Engineer: The target is undecaprenyl-phosphate Ara4FN transferase from Bacteroidota, possibly just one domain of it: MMQISVIIPLLNERESLNELHRWIAEVMRKNAFSYEIIFIDDGSTDGSWNEIKRIAAEDNQVKGIRFLKNYGKSQALNIGFKKSKR

The starting design is a 75-residue minibinder: QKSKYYPPDHKAIIFIDKNGNIYLIFPRKRGNKILYLVIDLKNGIAIVTSDPDAVKRFLGVDDSDFFPSLKKLLQ

Predicted structure:
């Protein structure tokens, strides 16, 4: 059985988050994967966090983690791996 | 006038590393870059990135020919 944890650090990606979520969900459904998506907001200032919260409210497979300041994608990936359901 | 879109699973590539770990790579055009959804099937974890160094680290590959070969397959 394939349960996939998708780890996505981001910074200021508000306008692309909805399309990104739909793309990942389609790939997972088409391949019959059970999945979660973990968005990691690495200190966005453009409303990305609000969009992550909206998506998570509509899809219980989506989770968000928000940092108070920018830590960089490598550090955000490490934290996301620790929070994943592996 | 026709709209052009990039299908979500337009060329899923199967990569198997030297230890037998199986990965699925789903490319998606994003502007003038390619966004990769890379799935480690053994461990059940995936990333999304356009950064080739992040893909190499996730796959455990330091082969300088990896990305040129990958781009050729996607043509």
């Amino acid at each position: 059985m394939m349960q996939i944890s998708v780890i996505i650090p981001l910074l200021n990606e508000r306008e692309s988050l909805n399309e990104l979520h739909r793309w990942i969900a389609e790939v997972m459904r088409k391949n019959a994967f059970s999945y979660e998506i973990i968005f990691i907001d690495d200190g966005s200032t453009d409303g990305s966090w609000n969009e992550i919260k909206r998506i998570a409210a509509e899809d219980n497979q989506v989770k968000g983690i928000r940092f108070l300041k920018n830590y960089g994608k490598s550090q955000a990936l490490n934290i996301g791996f620790k929070k994943s359901k592996r | 006038q026709k709209s052009k879109y990039y299908p979500p699973d337009h060329k899923a590539i199967i990569f198997i590393d030297k230890n037998g770990n199986i990965y699925l790579i789903f490319p998606r055009k994003r502007g003038n870059k390619i966004l990769y959804l890379v799935i480690d099937l053994k461990n059940g974890i995936a990333i999304v990135t356009s950064d080739p160094d992040a893909v190499k680290r996730f796959l455990g590959v330091d082969d300088s020919d990896f990305f040129p070969s990958l781009k050729k397959l996607l043509q």

How does it sit?

Analyst: Every structure here is a model, and every verdict on binding is a prediction drawn from it, with nothing measured. The binder's fourth strand pairs with a target strand, its Gly44 and Ala46 making backbone hydrogen bonds along the target's Ser5 to Ile7. On one side, binder Leu24, Phe26, Leu35, Leu37 and Ile39 cover a hydrophobic patch around target Trp23, Val27 and Phe33. On the other, binder Ile45 and Ile47 meet target Phe81. Binder Arg28 and Arg30 form salt bridges with target Glu19 and Glu13.

Engineer: That design is the reference until something outranks it. What about tyrosine in place of Ala46, with leucine in place of Arg57?

Analyst: Ala46 rests against target Val6, and Arg57 grazes target Ser74. The pair is predicted to bind far worse, and no reliable pose emerges. Tyrosine may crowd the paired strands, but this trial cannot separate the swaps.

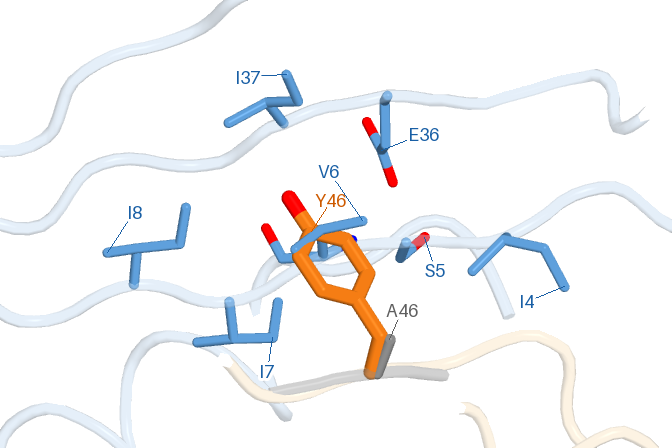
Tyrosine in place of Ala46, overlaid on the earlier pose near target Ser5, Val6 and Ile7, with the old side chain gray, the new orange and target residues blue. Each close-up shows one of several predicted models, with close polar atoms joined by dashes; the text follows the consensus of the predictions, so the two can differ.

Engineer: And arginine in place of Leu37?

Analyst: Leu37 lies against target Trp23 and Val27. The calculation strongly disfavors the swap and cannot place the binder with confidence. Burying a charge in that greasy patch is probably costly.

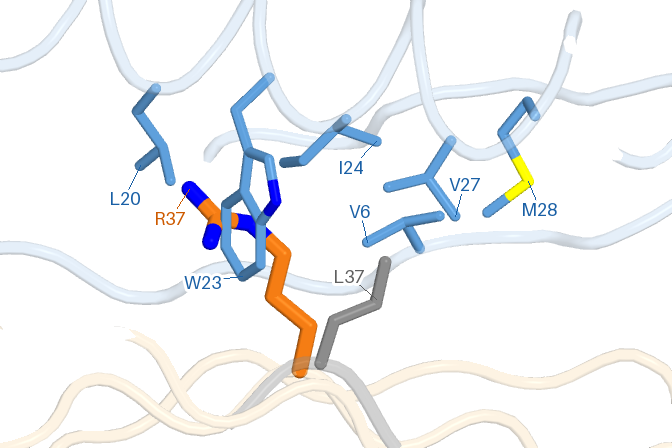
Arginine in place of Leu37, overlaid on the earlier pose near target Trp23 and Val27.

Engineer: What does serine in place of Ala46 do?

Analyst: Exchanging the methyl group that meets target Val6 ranks lower. Serine keeps the strand pairing and adds a hydrogen bond to target Ser5's backbone, but the Val6 packing goes, as does binder Val48's contact with target Ile24. A hydroxyl seems ill suited to this nonpolar spot.

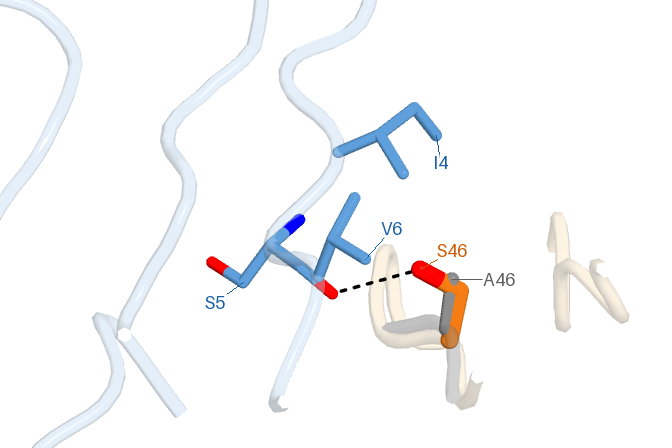
Serine in place of Ala46, beside target Ile4, Ser5 and Val6.

Engineer: How about tyrosine in place of Leu41?

Analyst: This loop leucine touches target Met2 and Phe33. The variant ranks about level, so the reference stays. Tyrosine keeps both contacts, suggesting that either side chain can cover them.

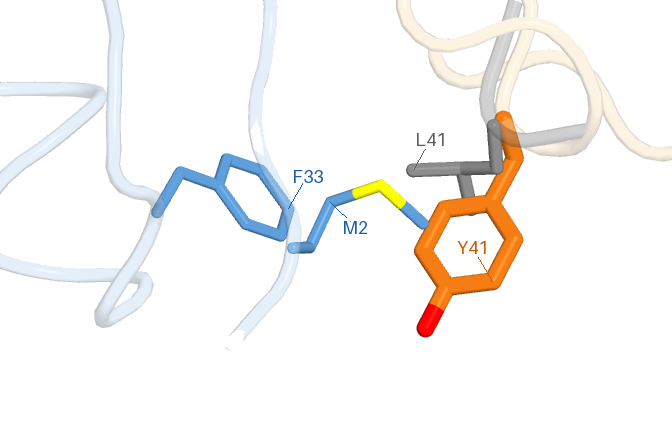
Tyrosine in place of Leu41, with target Met2 and Phe33.

Engineer: Phenylalanine in place of Ala46?

Analyst: That is again the alanine against target Val6. This design is expected to be a much weaker binder, and its pose is uncertain. Being nonpolar is apparently not enough, and the ring likely lacks room.

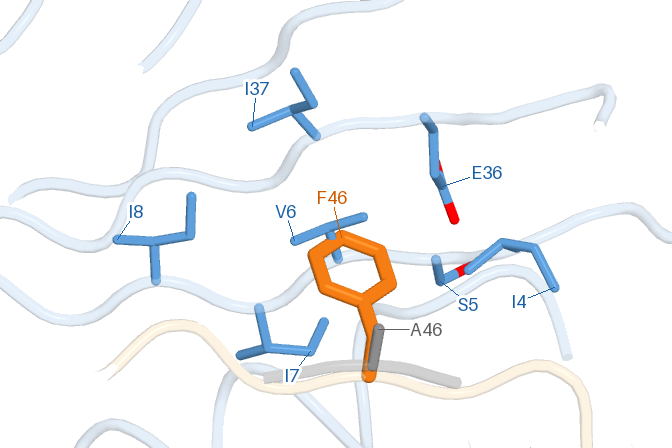
Phenylalanine in place of Ala46, overlaid on the earlier pose near target Ile4, Val6 and Ile8.

Engineer: And lysine in place of Ala46?

Analyst: A long, flexible chain replaces the methyl beside target Val6. It is predicted to destabilize the complex greatly, leaving no dependable pose. Both bulk and buried charge could be responsible.

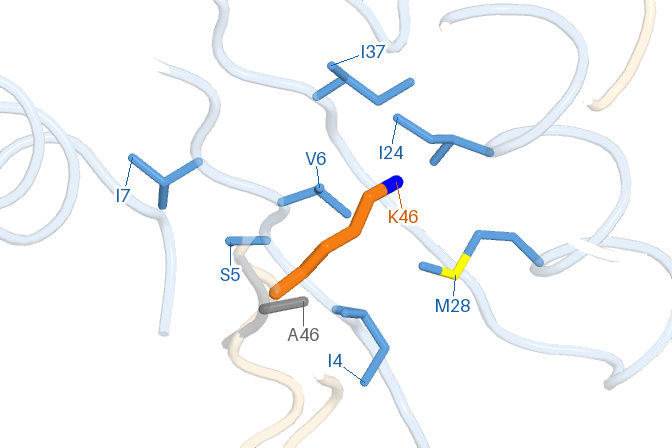
Lysine in place of Ala46, overlaid on the earlier pose near target Val6, Ile24 and Met28.

Engineer: What happens with proline in place of Leu37?

Analyst: Without the leucine covering target Trp23 and Val27, the design ranks far lower and has no settled placement. Proline probably distorts the binder's third strand and, like arginine, gives up leucine's hydrophobic fit.

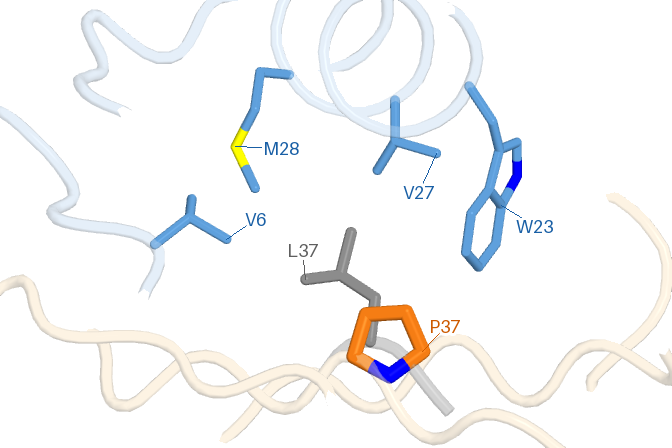
Proline in place of Leu37, near target Trp23, Val27 and Met28.

Engineer: Valine in place of Ala46?

Analyst: This modestly enlarges the side chain facing target Val6. It is heavily disfavored by the calculation, with no trustworthy pose. Together, the swaps here suggest a tight, nonpolar space with room for little more than a methyl group.

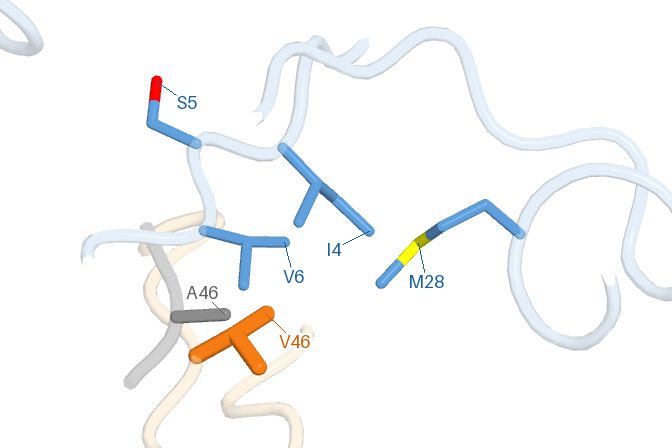
Valine in place of Ala46, near target Ile4, Val6 and Met28.

Engineer: How does histidine in place of Ile47 fare?

Analyst: Ile47 leans on target Phe81. Predicted binding is essentially unchanged, and the swap is not kept. Histidine only brushes target Ile7 and Leu77, and binder Val48 loses target Ile24. The contacts do not explain why this costs so little.

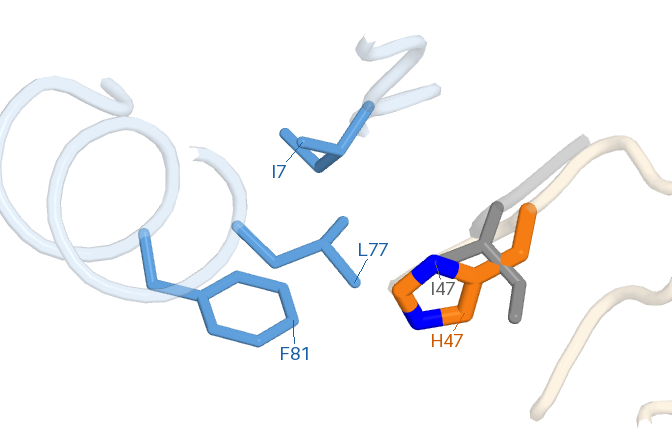
Histidine in place of Ile47, with target Ile7, Leu77 and Phe81.

Engineer: And leucine in place of Ala54?

Analyst: Ala54, in the binder's first helix, has no lasting contact with the target. The variant is predicted to bind better and becomes the reference. Leucine reaches target Lys73 and Leu77, while binder Ile47 also gains Leu77 and binder Val48 adds a backbone hydrogen bond with target Ile7. The longer side chain plausibly fills a gap and helps seat the strand.

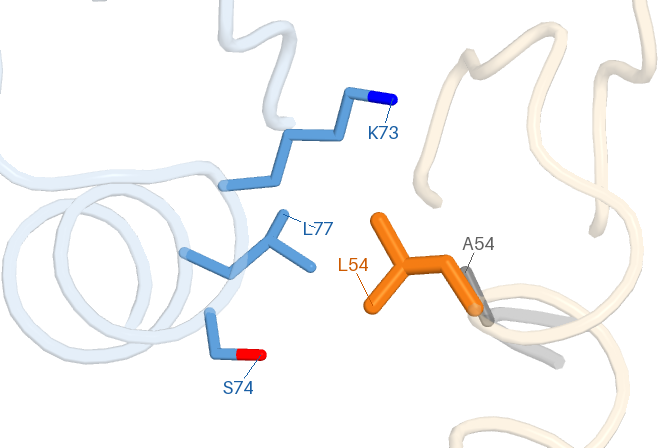
Leucine in place of Ala54, with target Lys73, Ser74 and Leu77.

Engineer: What about serine in place of Phe26?

Analyst: Phe26 sits against target Val27. The ranking hardly moves, so phenylalanine stays. Serine just skims target Trp23 and Val27, and binder Val48's new backbone bond disappears. Neither the ring nor that bond appears essential.

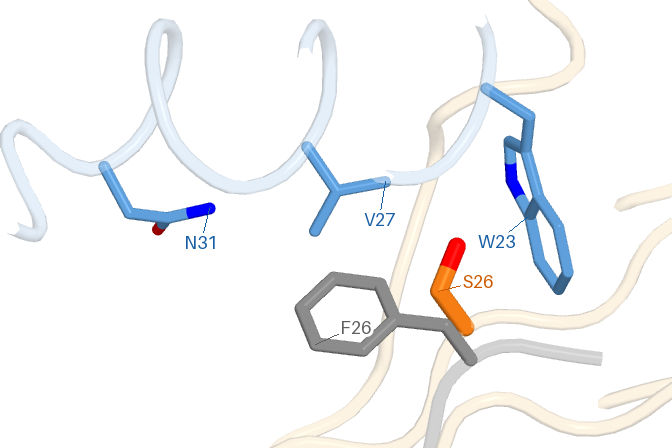
Serine in place of Phe26, near target Trp23, Val27 and Asn31.

Engineer: Alanine in place of Tyr36?

Analyst: Tyr36 makes only glancing contact with target Trp23. The calculation has no real preference, and the reference holds. Alanine has no steady target contact, but there was probably little to lose.

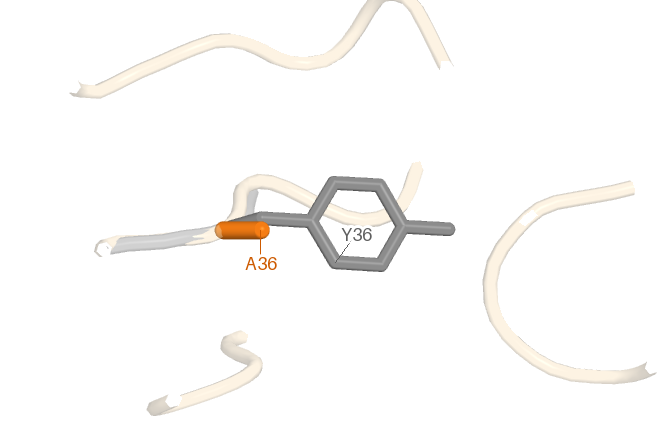
Alanine in place of Tyr36, with no target residue close enough to draw.

Engineer: And tyrosine in place of Arg30?

Analyst: Arg30 forms a salt bridge with target Glu13. The variant is expected to bind about as well and is not carried forward. Tyrosine settles against target Ser16, perhaps offsetting the lost charge pair.

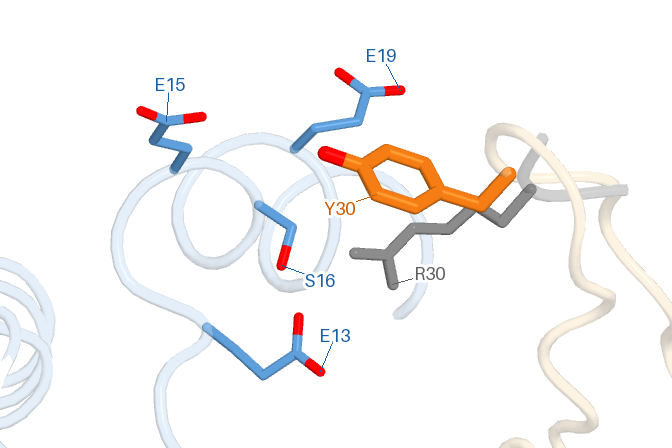
Tyrosine in place of Arg30, near target Glu13, Ser16 and Glu19.

Engineer: What comes of arginine in place of Ile45?

Analyst: In the reference, Ile45 contacts target Ile7 and Phe81. The swap is predicted to stabilize the complex and joins Leu54 in the new reference. Arginine lies along target Phe81 and Arg86 and hydrogen bonds to the latter's backbone. Its carbon stem likely preserves the packing while its tip adds a polar anchor.

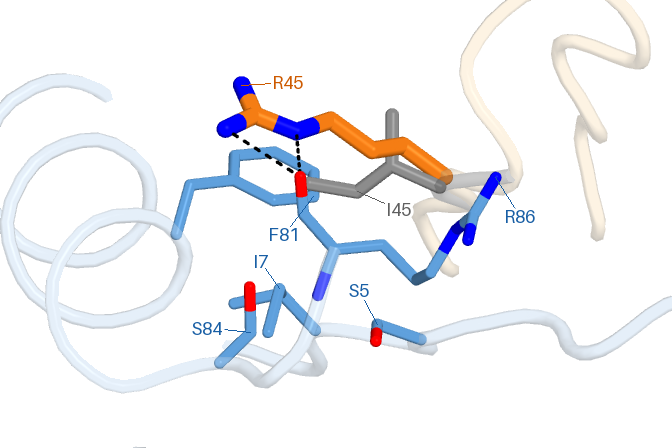
Arginine in place of Ile45, with target Ile7, Phe81 and Arg86.

Engineer: Phenylalanine in place of Asp51?

Analyst: This loop aspartate rests on target Lys73 and forms a salt bridge with it. The variant ranks far lower and is dropped. Phenylalanine still touches the lysine but cannot pair with its charge, which suggests that the salt bridge matters.

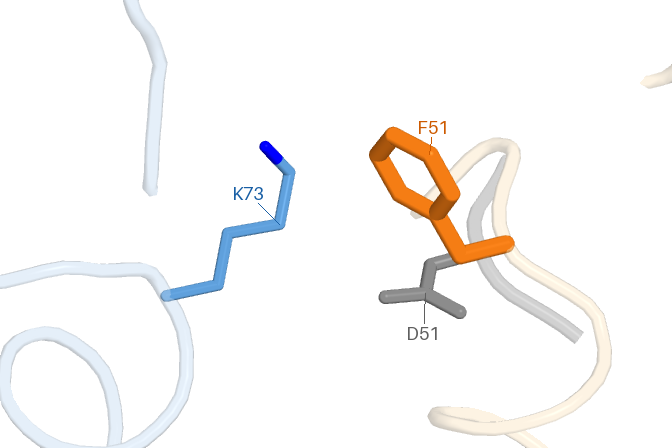
Phenylalanine in place of Asp51, beside target Lys73.

Engineer: How about asparagine in place of Arg57?

Analyst: Arg57 now hydrogen bonds to target Ser74. Predicted binding stays much the same, and the reference is unchanged. The shorter asparagine keeps no stable hold on the target, so that bond seems dispensable.

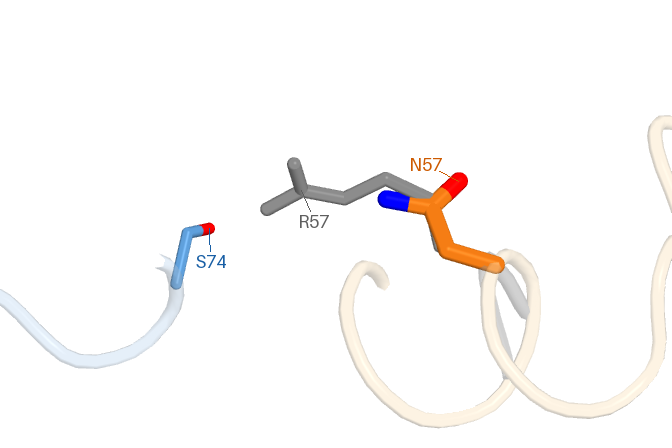
Asparagine in place of Arg57, near target Ser74.

Engineer: And valine in place of Pro27, with isoleucine in place of Leu35?

Analyst: Pro27 grazes target Trp23, while Leu35 presses against it. The pair is favored by the calculation, and both swaps are kept. Both new residues touch Trp23 lightly, and Ile35 also brushes target Leu20. Nearby, binder Phe26 gains packing against Trp23, binder Arg30 moves its salt bridge from target Glu13 to Glu19, and binder Lys33 takes over Glu13. Binder Arg57 loses its bond to target Ser74. The second and third strands may settle more snugly on the target helix, though neither swap can be credited alone.

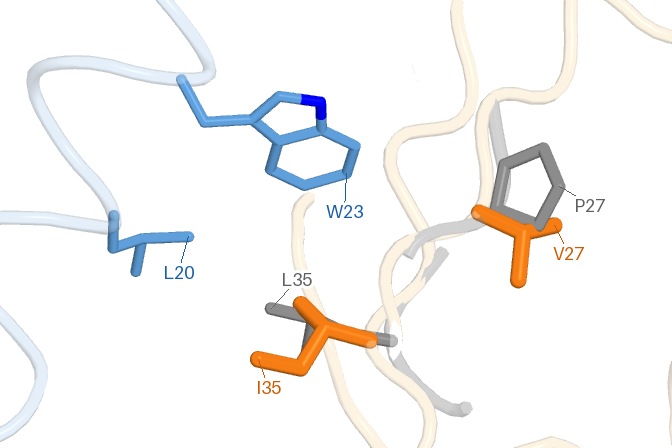
Isoleucine in place of Leu35 and valine in place of Pro27, with target Leu20 and Trp23.

Engineer: Which design is best overall?

Analyst: The one carrying Val27, Ile35, Arg45 and Leu54. It is predicted to bind far better than the start, with a confidently modelled interface: QKSKYYPPDHKAIIFIDKNGNIYLIFVRKRGNKIIYLVIDLKNGRAIVTSDPDLVKRFLGVDDSDFFPSLKKLLQ

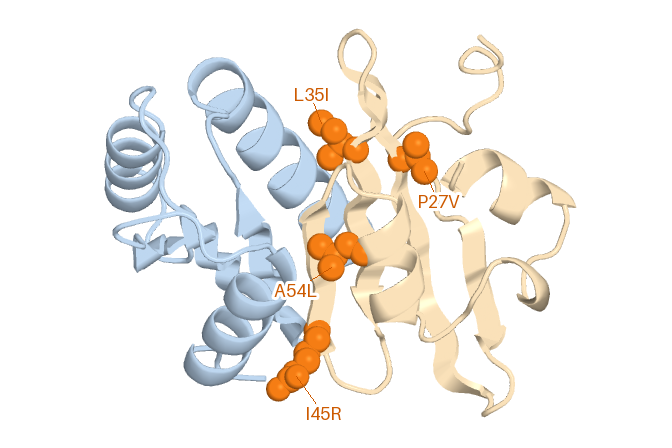
The whole final complex, with the target pale blue, the binder pale orange and side chains that differ from the start as orange spheres.

Engineer: So what does this target want from a binder?

Analyst: The predictions favor a strand that pairs with target Ser5 and Ile7 through binder positions 44, 46 and 48, with alanine at 46. They favor hydrophobic cover over target Trp23 and Val27, notably from binder Leu37. On the other flank, they prefer leucine at binder position 54 against target Lys73 and Leu77, aspartate at 51 to pair with that lysine, and arginine at 45 to span target Phe81 and Arg86. Binder Val27 and Ile35 are favored as a pair, while positions 26, 30, 36, 41, 47 and 57 each tolerate the single swap tried. The changes to avoid, by these predictions, are a larger or polar side chain at 46, arginine or proline at 37, and trading the negative charge at 51 for a hydrophobic ring.